# Mutating a minibinder against a lipoprotein

The target is a lipoprotein with this sequence: MTRLSLSALAASCFATCVHAQSNDSGPLATPSGQLQFARVDRDFVAMLDKQTFDRFGANTLAHFDDTGNANDELSRTLVQTDSGPVLYDLRRRPPLVQRSGARITVKRVFWQRDEVVMQSSQGWFRLKGGVMTKLQSSRSIYH

The starting minibinder is: GLTEKDREILRLLSRFDDASFEQKLSIMLEVMRLAADFEGDAKRLVEESARVVEKSGGRYSPGKENYMEFFAVMMSDLVLERA

A model of the two together, with the target as the first chain:
């Protein structure tokens, strides 16, 4: 009874912690293959096993990775682009690519099971099921 | 509409930006107590937050303070969605 409960609680805490920005161009192991980024003029191309699946404008490469609990494979990543953050879900073949449509600069991410929460200078945002929502705060009510 | 408890939670969280780490921790603990009977996503947030607070005996770390900011925003949003 107690062995399973203790292990599950500890693992949950690790899965929800803050994740720092990475500038690693790969190769990075994912369930869908080796993720790589390469500079092409003013853009980057994102590739799985050397096959391009996305292209985006950015001055520098910056992404926030979700390695999950098992295997330390990269399961999701949030990429900063000139058009705002883009979510890659690498557990899918082909990869799921969700564009936020919001030109924010992400400072930190908080990975949740079915969403990603982003801290930015423009406020806090949630991307869930392809929908970007700006989160409300008590500050906007009790100023 | 907002319940009396909901308003108390929002009032506490509105003081977060001006609060020291220790004051943020005190606020977070009180909000968790007030939200103890909430369901759904709020219940999950309270349970996860309890584990974060328990870690390292309440010692300061940049990661813990960042999580407390996340808690404040998420709890505020969840309470406002209930209205």
């Amino acid at each position: 009874m107690t062995r399973l409960s203790l292990s599950a609680l500890a693992a949950s805490c690790f899965a929800t912690c803050v994740h720092a920005q990475s500038n690693d161009s790969g190769p990075l192991a994912t369930p869908s293959g080796q993720l790589q980024f390469a500079r092409v003029d003013r853009d980057f191309v994102a590739m799985l096993d050397k096959q391009t699946f996305d292209r985006f404008g950015a001055n520098t490469l910056a992404h926030f990775d979700d390695t999950g609990n098992a295997n330390d494979e990269l399961s999701r990543t949030l990429v900063q682009t000139d058009s705002g953050p883009v979510l890659y879900d690498l557990r899918r073949r082909p990869p799921l690519v969700q564009r936020s449509g919001a030109r924010i600069t992400v400072k930190r991410v908080f990975w949740q099971r079915d969403e990603v929460v982003m801290q930015s200078s423009q406020g806090w945002f949630r991307l869930k099921g392809g929908v970007m929502t700006k989160l409300q705060s008590s500050r906007s009510i009790y100023h | 509409g907002l319940t009396e408890k909901d308003r108390e939670i929002l009032r506490l969280l509105s003081r977060f930006d001006d609060a020291s780490f220790e004051q943020k921790l005190s606020i977070m603990l009180e909000v968790m107590r007030l939200a103890a009977d909430f369901e759904g996503d709020a219940k999950r947030l309270v349970e996860e937050s309890a584990r974060v607070v328990e870690k390292s005996g309440g010692r300061y770390s940049p990661g813990k303070e960042n999580y407390m900011e996340f808690f404040a925003v998420m709890m505020s949003d969840l309470v406002l969605e209930r209205a």

Every structure here is computer-generated, and every effect on binding is predicted from those structures rather than measured.

## Glycine in place of Lys55

Problem: The template, meaning the best design so far, is initially the starting binder. What does glycine in place of Lys55 do in its third helix?

Solution: The mutation is predicted to be harmless. Lys55 only grazes the target's Cys13 and Phe14, so little seems lost when glycine makes no lasting contact. Without a gain, the template stays.

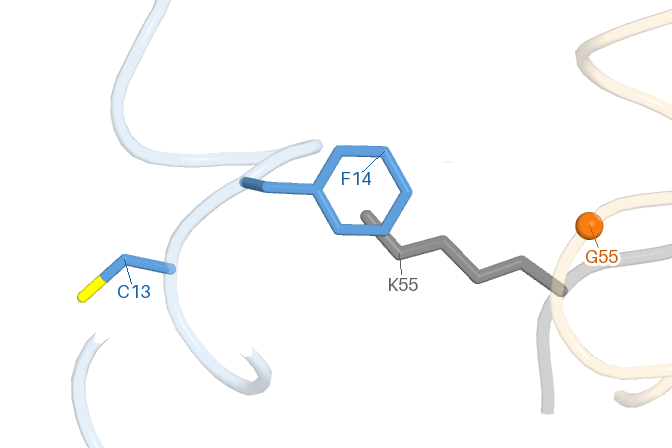
Glycine in place of Lys55 near target Cys13 and Phe14, with the old residue gray, the new one orange and the target's residues blue. In every panel, a dashed line is a polar contact in that particular model; the description keeps to bonds found in a majority of the models.

## Isoleucine in place of Lys55

Problem: What about a branched, hydrophobic isoleucine in place of Lys55?

Solution: Predicted affinity is about the same. Isoleucine rests against the target's Ala11, but this small nonpolar contact apparently adds little, and the candidate is set aside.

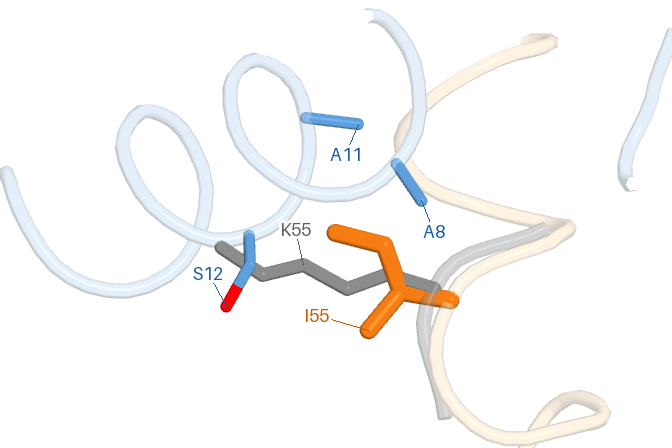
Isoleucine in place of Lys55 near target Ala8, Ala11 and Ser12, with the old binder overlaid on the new pose.

## Valine in place of Asp77

Problem: How does the binder's fourth helix respond to valine in place of Asp77?

Solution: The mutation is predicted to impair binding. Aspartate forms a salt bridge with target Arg126, hydrogen-bonds to the backbone of Gln136 and touches Leu135. Valine retains only the Leu135 contact. Polar contacts appear elsewhere, but seemingly cannot replace those of the carboxylate. Asp77 stays.

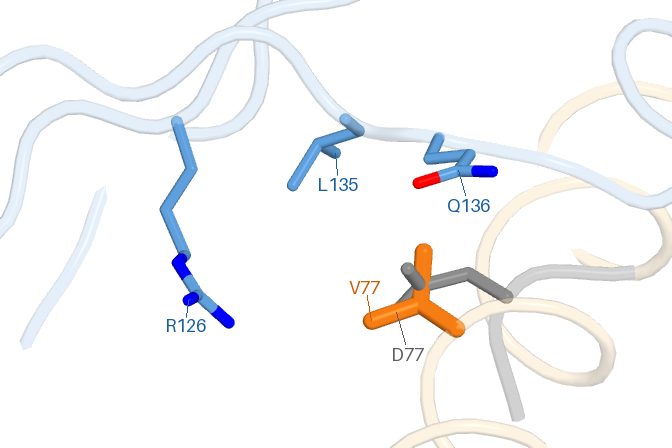
Valine in place of Asp77, with target Arg126, Leu135 and Gln136.

## Glutamine in place of Glu48

Problem: Glutamine in place of Glu48 removes a charge from the third helix while preserving size. Does that matter?

Solution: It is computed to be favorable, and Gln48 enters the template. Both residues merely brush the target's Gln112, so the contacts leave the gain unexplained.

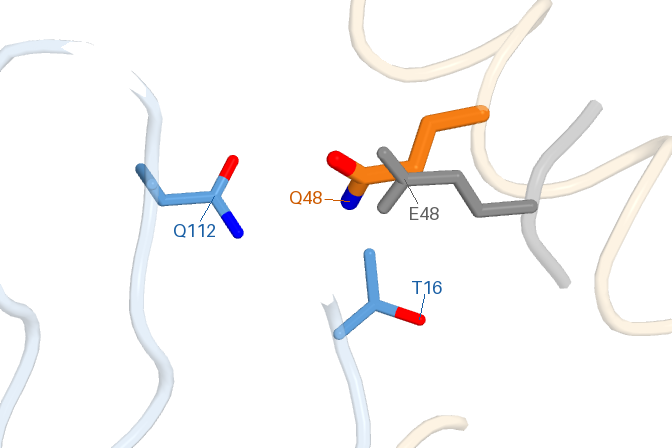
Glutamine in place of Glu48, with target Thr16 and Gln112.

## Tyrosine in place of Met74

Problem: What follows from an aromatic tyrosine in place of Met74, in the fourth helix?

Solution: Predicted affinity is far lower, so the template keeps methionine. Met74 lies against target Val117, whereas tyrosine meets Trp124, Leu135 and Gln136, hydrogen-bonding to the last one's backbone. The binder docks differently, which suggests that the rigid ring is not readily accommodated in this candidate's original orientation.

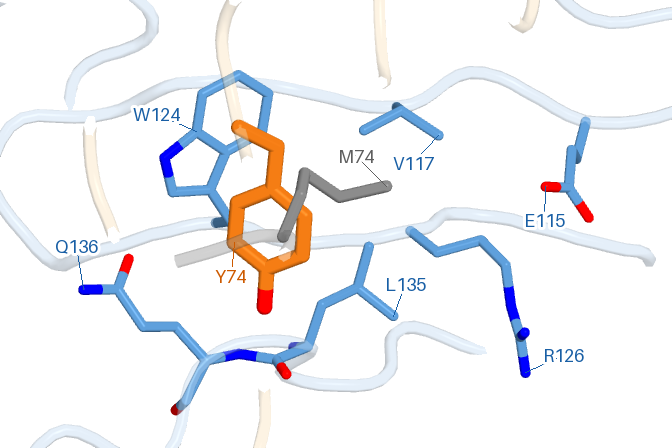
Tyrosine in place of Met74, with target residues including Val117, Trp124, Leu135 and Gln136.

## Leucine in place of Lys64

Problem: Leucine in place of Lys64 trades a positive charge for a hydrocarbon in the fourth helix. What is the effect?

Solution: The mutation is predicted to be helpful and is carried forward. Neither residue holds a contact with the target. However, binder Asn66 gains a hydrogen bond and binder Glu69 a salt bridge, both to target Arg108, so the benefit may be indirect.

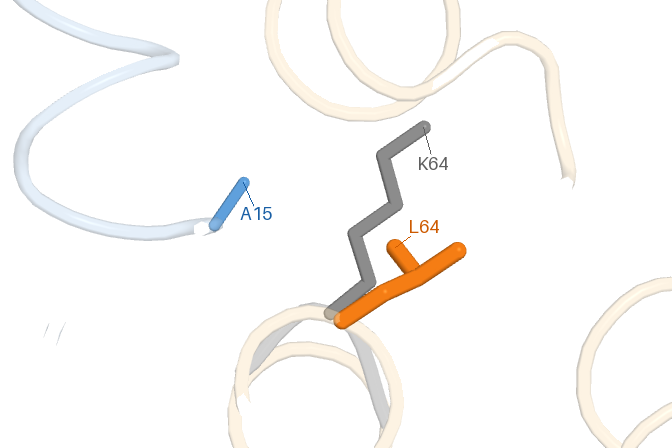
Leucine in place of Lys64, with target Ala15.

## Aspartate in place of Ser14

Problem: How does the first helix take an acidic aspartate in place of Ser14?

Solution: The change is computed to be neutral and is not kept. Either residue sits against target Tyr142. The binder shifts and its Leu10 reaches target Ile141, with no evident advantage.

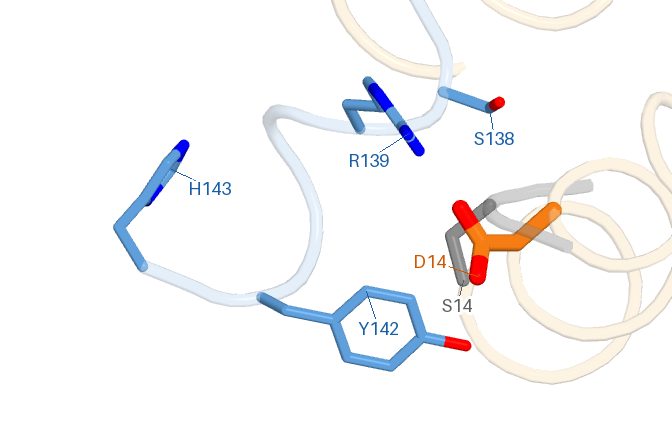
Aspartate in place of Ser14, with target Ser138, Arg139, Tyr142 and His143.

## Glutamine in place of Asn66

Problem: Glutamine in place of Asn66 lengthens an amide in the fourth helix. What does the extra reach do?

Solution: Predicted affinity hardly moves, and Asn66 remains. Glutamine still touches target Arg108 and Phe110 and adds Val18, but gives up the hydrogen bond to Arg108. Binder Glu69 loses its salt bridge, and binder Gln48 loses a hydrogen bond it makes to target Gln112 in this template. The added packing may offset these losses.

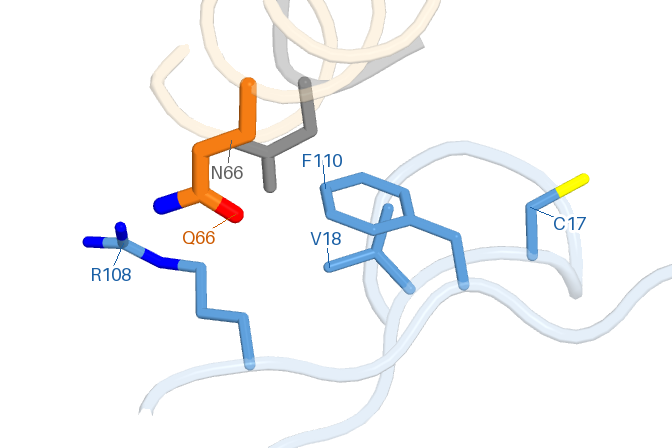
Glutamine in place of Asn66, with target Cys17, Val18, Arg108 and Phe110.

## Tyrosine in place of Arg51

Problem: What comes of tyrosine in place of Arg51, in the third helix?

Solution: The calculation shows no real preference, leaving the template unchanged. Arginine has no stable target partner, while tyrosine lies along target Ser7, Ala10 and Ala11 and hydrogen-bonds to the Ser7 backbone. Meanwhile the binder's polar links to target Gln112 and Arg108 disappear, perhaps cancelling the gain.

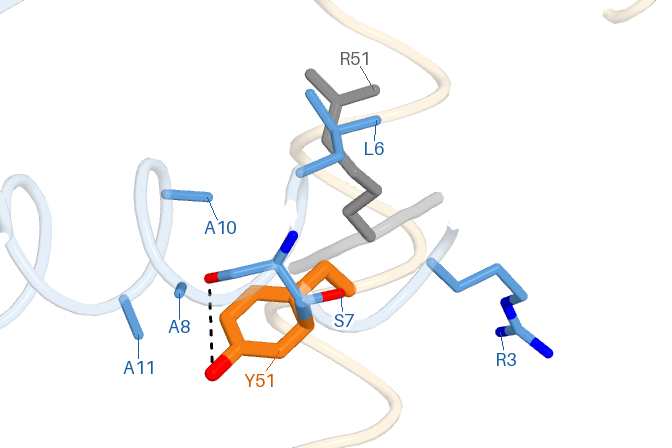
Tyrosine in place of Arg51, with target residues including Ser7, Ala10 and Ala11.

## Tryptophan in place of Asp17

Problem: How does a bulky tryptophan in place of Asp17 fare in the first helix?

Solution: It is predicted to be harmless, though it is not adopted. Aspartate both touches target Arg139 and pairs with its charge, and tryptophan only touches it. The salt bridge may be worth little, or the broad ring may compensate.

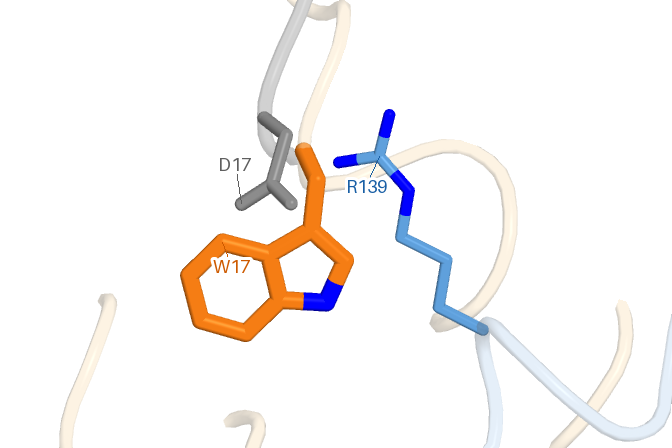
Tryptophan in place of Asp17, with target Arg139.

## Valine in place of Phe70

Problem: Valine in place of Phe70 makes a fourth-helix residue smaller but leaves it hydrophobic. What happens?

Solution: The mutation is predicted to be very harmful. Phenylalanine spans target Phe110, Gln112, Val117 and Trp124, while valine reaches only Phe110. The short side chain probably leaves this largely nonpolar patch underfilled. Phe70 is retained.

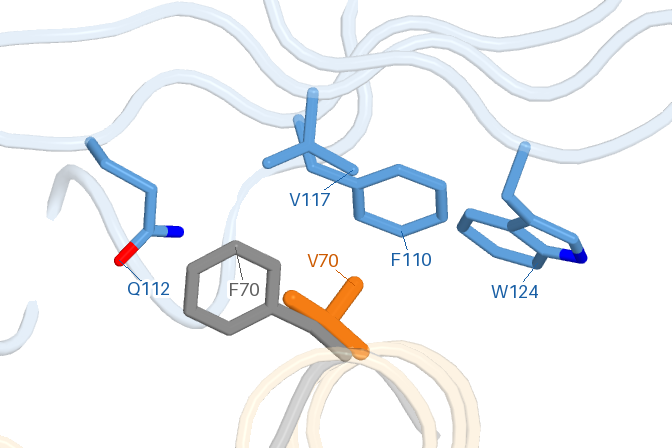
Valine in place of Phe70, with target Phe110, Gln112, Val117 and Trp124.

## Glutamate in place of Asp17

Problem: Does a longer acid, glutamate in place of Asp17, alter anything?

Solution: Predicted binding is essentially unchanged, so Asp17 stays. Glutamate preserves the salt bridge with target Arg139 without nestling against it. Together with the tryptophan result, this suggests a tolerant position.

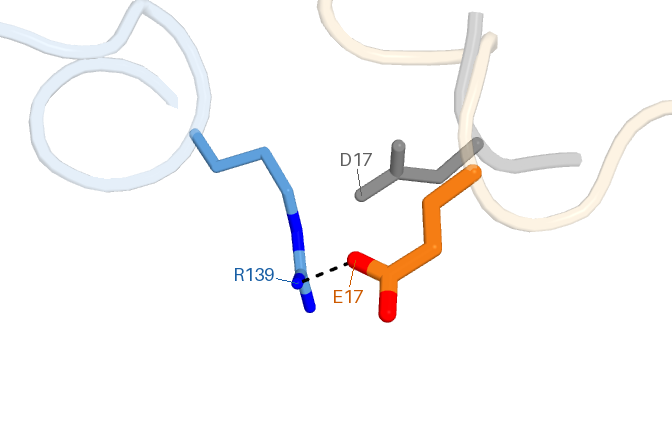
Glutamate in place of Asp17, with target Arg139.

## Arginine in place of Tyr67

Problem: What does a positively charged arginine in place of Tyr67 do in the fourth helix?

Solution: The candidate is disfavored by the calculation and dropped. Tyrosine skims target Phe110, and arginine skims Phe110 and Val18. Binder Gln48 and Glu69 lose their polar links, but earlier candidates lose these without penalty. A charge beside nonpolar residues may be the cost, although the contacts do not settle it.

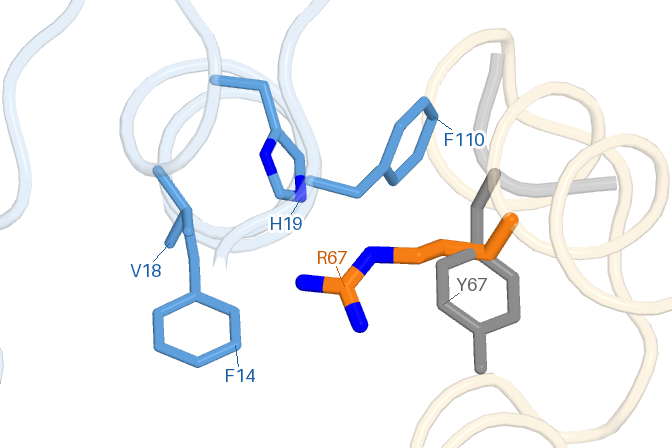
Arginine in place of Tyr67, with target Phe14, Val18, His19 and Phe110.

## Tyrosine in place of Met74, revisited

Problem: The template now carries Gln48 and Leu64. How does tyrosine in place of Met74 fare?

Solution: This time it is predicted to improve binding, and Tyr74 joins the template. The ring keeps methionine's contact with target Val117, extends to Gln112 and Glu115, and hydrogen-bonds to Glu115. Binder Asp41 gains a salt bridge with target Lys128 while approaching the like-charged Glu115, and the polar links to target Arg108 lapse.

Tyrosine seems to pay off only when the binder holds its orientation. Leu64 is the sole sequence difference from the earlier Tyr74 candidate, and the contacts do not reveal why that should matter.

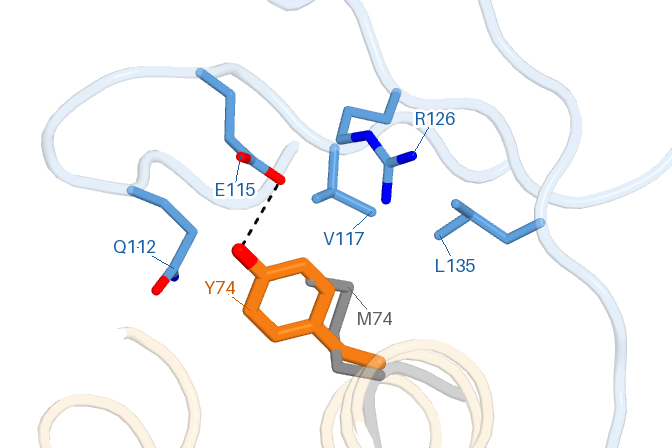
Tyrosine in place of Met74, with target residues including Gln112, Glu115 and Val117.

## Proline in place of Leu13

Problem: What is the result of proline in place of Leu13, in the first helix?

Solution: It is computed to be strongly unfavorable, and Leu13 stays. Leucine only lightly meets target Ser138, and proline has no lasting contact, yet the binder adopts another pose. Proline lacks the backbone amide hydrogen that helices use for hydrogen bonding, so a distorted helix is a likelier cause than the lost contact.

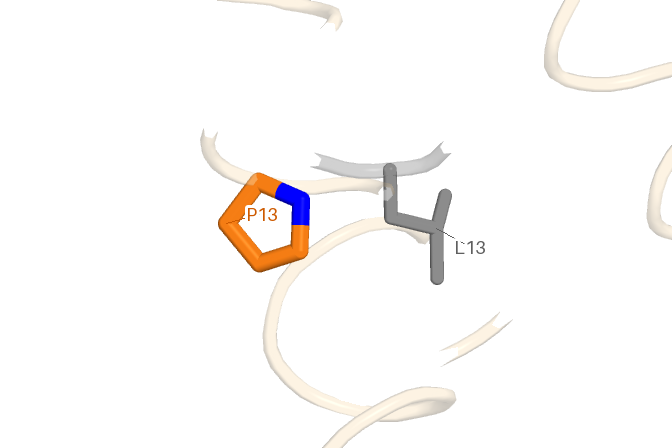
Proline in place of Leu13, with the old binder overlaid on the new pose and no target residue near enough to draw.

## Aspartate in place of Glu69

Problem: Aspartate in place of Glu69 shortens an acid in the fourth helix. Does length count here?

Solution: The mutation is predicted to be harmless but is not kept. In this template glutamate only grazes target Gln119 and Trp124, and aspartate grazes just Trp124, so little appears to be at stake.

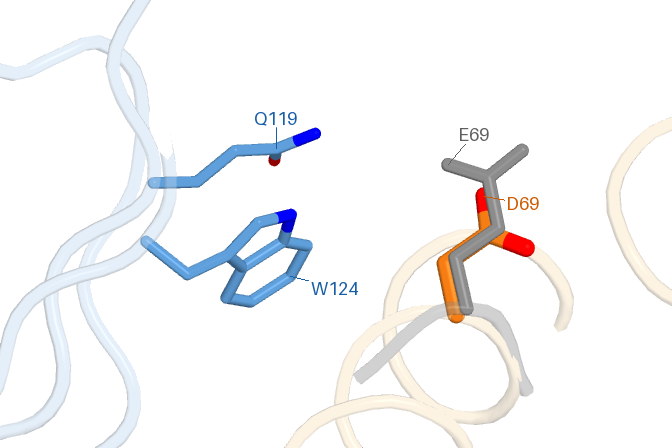
Aspartate in place of Glu69, with target Gln119 and Trp124.

## Histidine in place of Ser14

Problem: What about a polar ring, histidine in place of Ser14?

Solution: Predicted affinity is similar, and serine remains. Ser14 touches target Tyr142 and makes a backbone hydrogen bond to target Ser138. Histidine leans on target Arg139 instead, and binder Ser76 also loses its hydrogen bond to Ser138. This region seems to accept several arrangements.

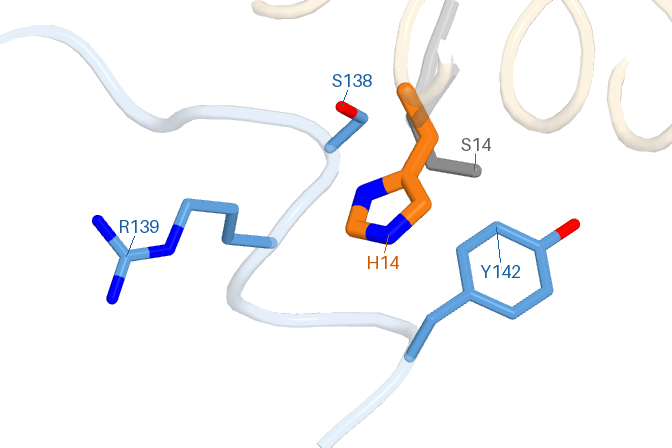
Histidine in place of Ser14, with target Ser138, Arg139 and Tyr142.

## Phenylalanine in place of Tyr74

Problem: Phenylalanine in place of Tyr74 keeps the ring and removes its hydroxyl. What follows?

Solution: The mutation is predicted to impair binding severely, so Tyr74 stays. The binder docks differently, and the ring leaves target Gln112, Glu115 and Val117 for Trp124, Leu135 and Gln136, the same partners as in the first Tyr74 candidate. The hydrogen bond to Glu115 plausibly helps hold the ring in position, although that earlier candidate shows that a hydroxyl does not guarantee it.

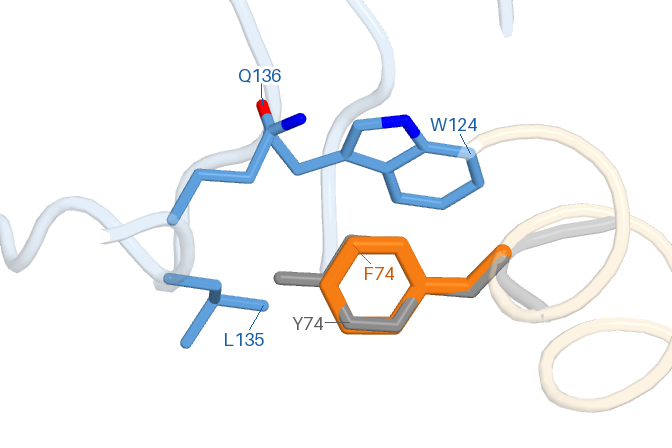
Phenylalanine in place of Tyr74 near target Trp124, Leu135 and Gln136, with the old binder overlaid on the new pose.

## The final design

The best design combines glutamine in place of Glu48, leucine in place of Lys64 and tyrosine in place of Met74. The calculation favors it by a wide margin over the start, and its interface is predicted with confidence.

Its sequence is: GLTEKDREILRLLSRFDDASFEQKLSIMLEVMRLAADFEGDAKRLVEQSARVVEKSGGRYSPGLENYMEFFAVYMSDLVLERA

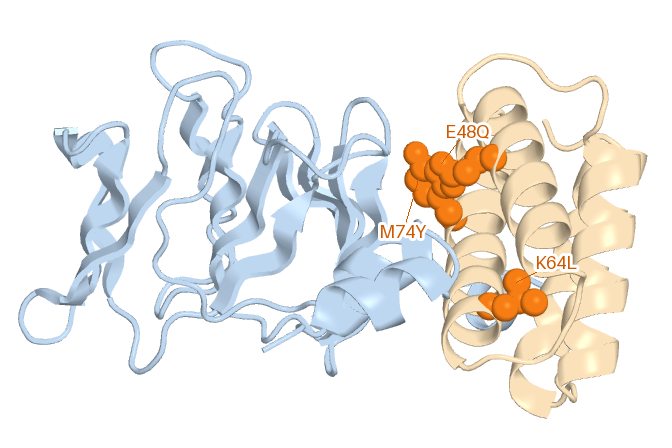
The final complex, with the target pale blue, the binder pale orange and the side chains that differ from the start as orange spheres.

## What this target wants from a binder

The predictions favor an interface centered on the binder's fourth helix. Position 70 calls for a large hydrophobic ring against target Phe110, Gln112, Val117 and Trp124, and position 77 for an acid paired with target Arg126. At position 74, with Leu64 present, they prefer a tyrosine that hydrogen-bonds to target Glu115. Binder Val73 and Leu80 add nonpolar contacts, though neither is tested by mutation.

The calculation also prefers uncharged Gln48 and Leu64 in the binder, for less clear reasons. Binder positions 14, 17, 51, 55, 66 and 69 tolerate the substitutions tried, and new contacts there bring no predicted gain.

The binder changes that the predictions warn against are shrinking Phe70, making Asp77 nonpolar, removing the hydroxyl of Tyr74, placing arginine at 67 and putting proline into the first helix at 13.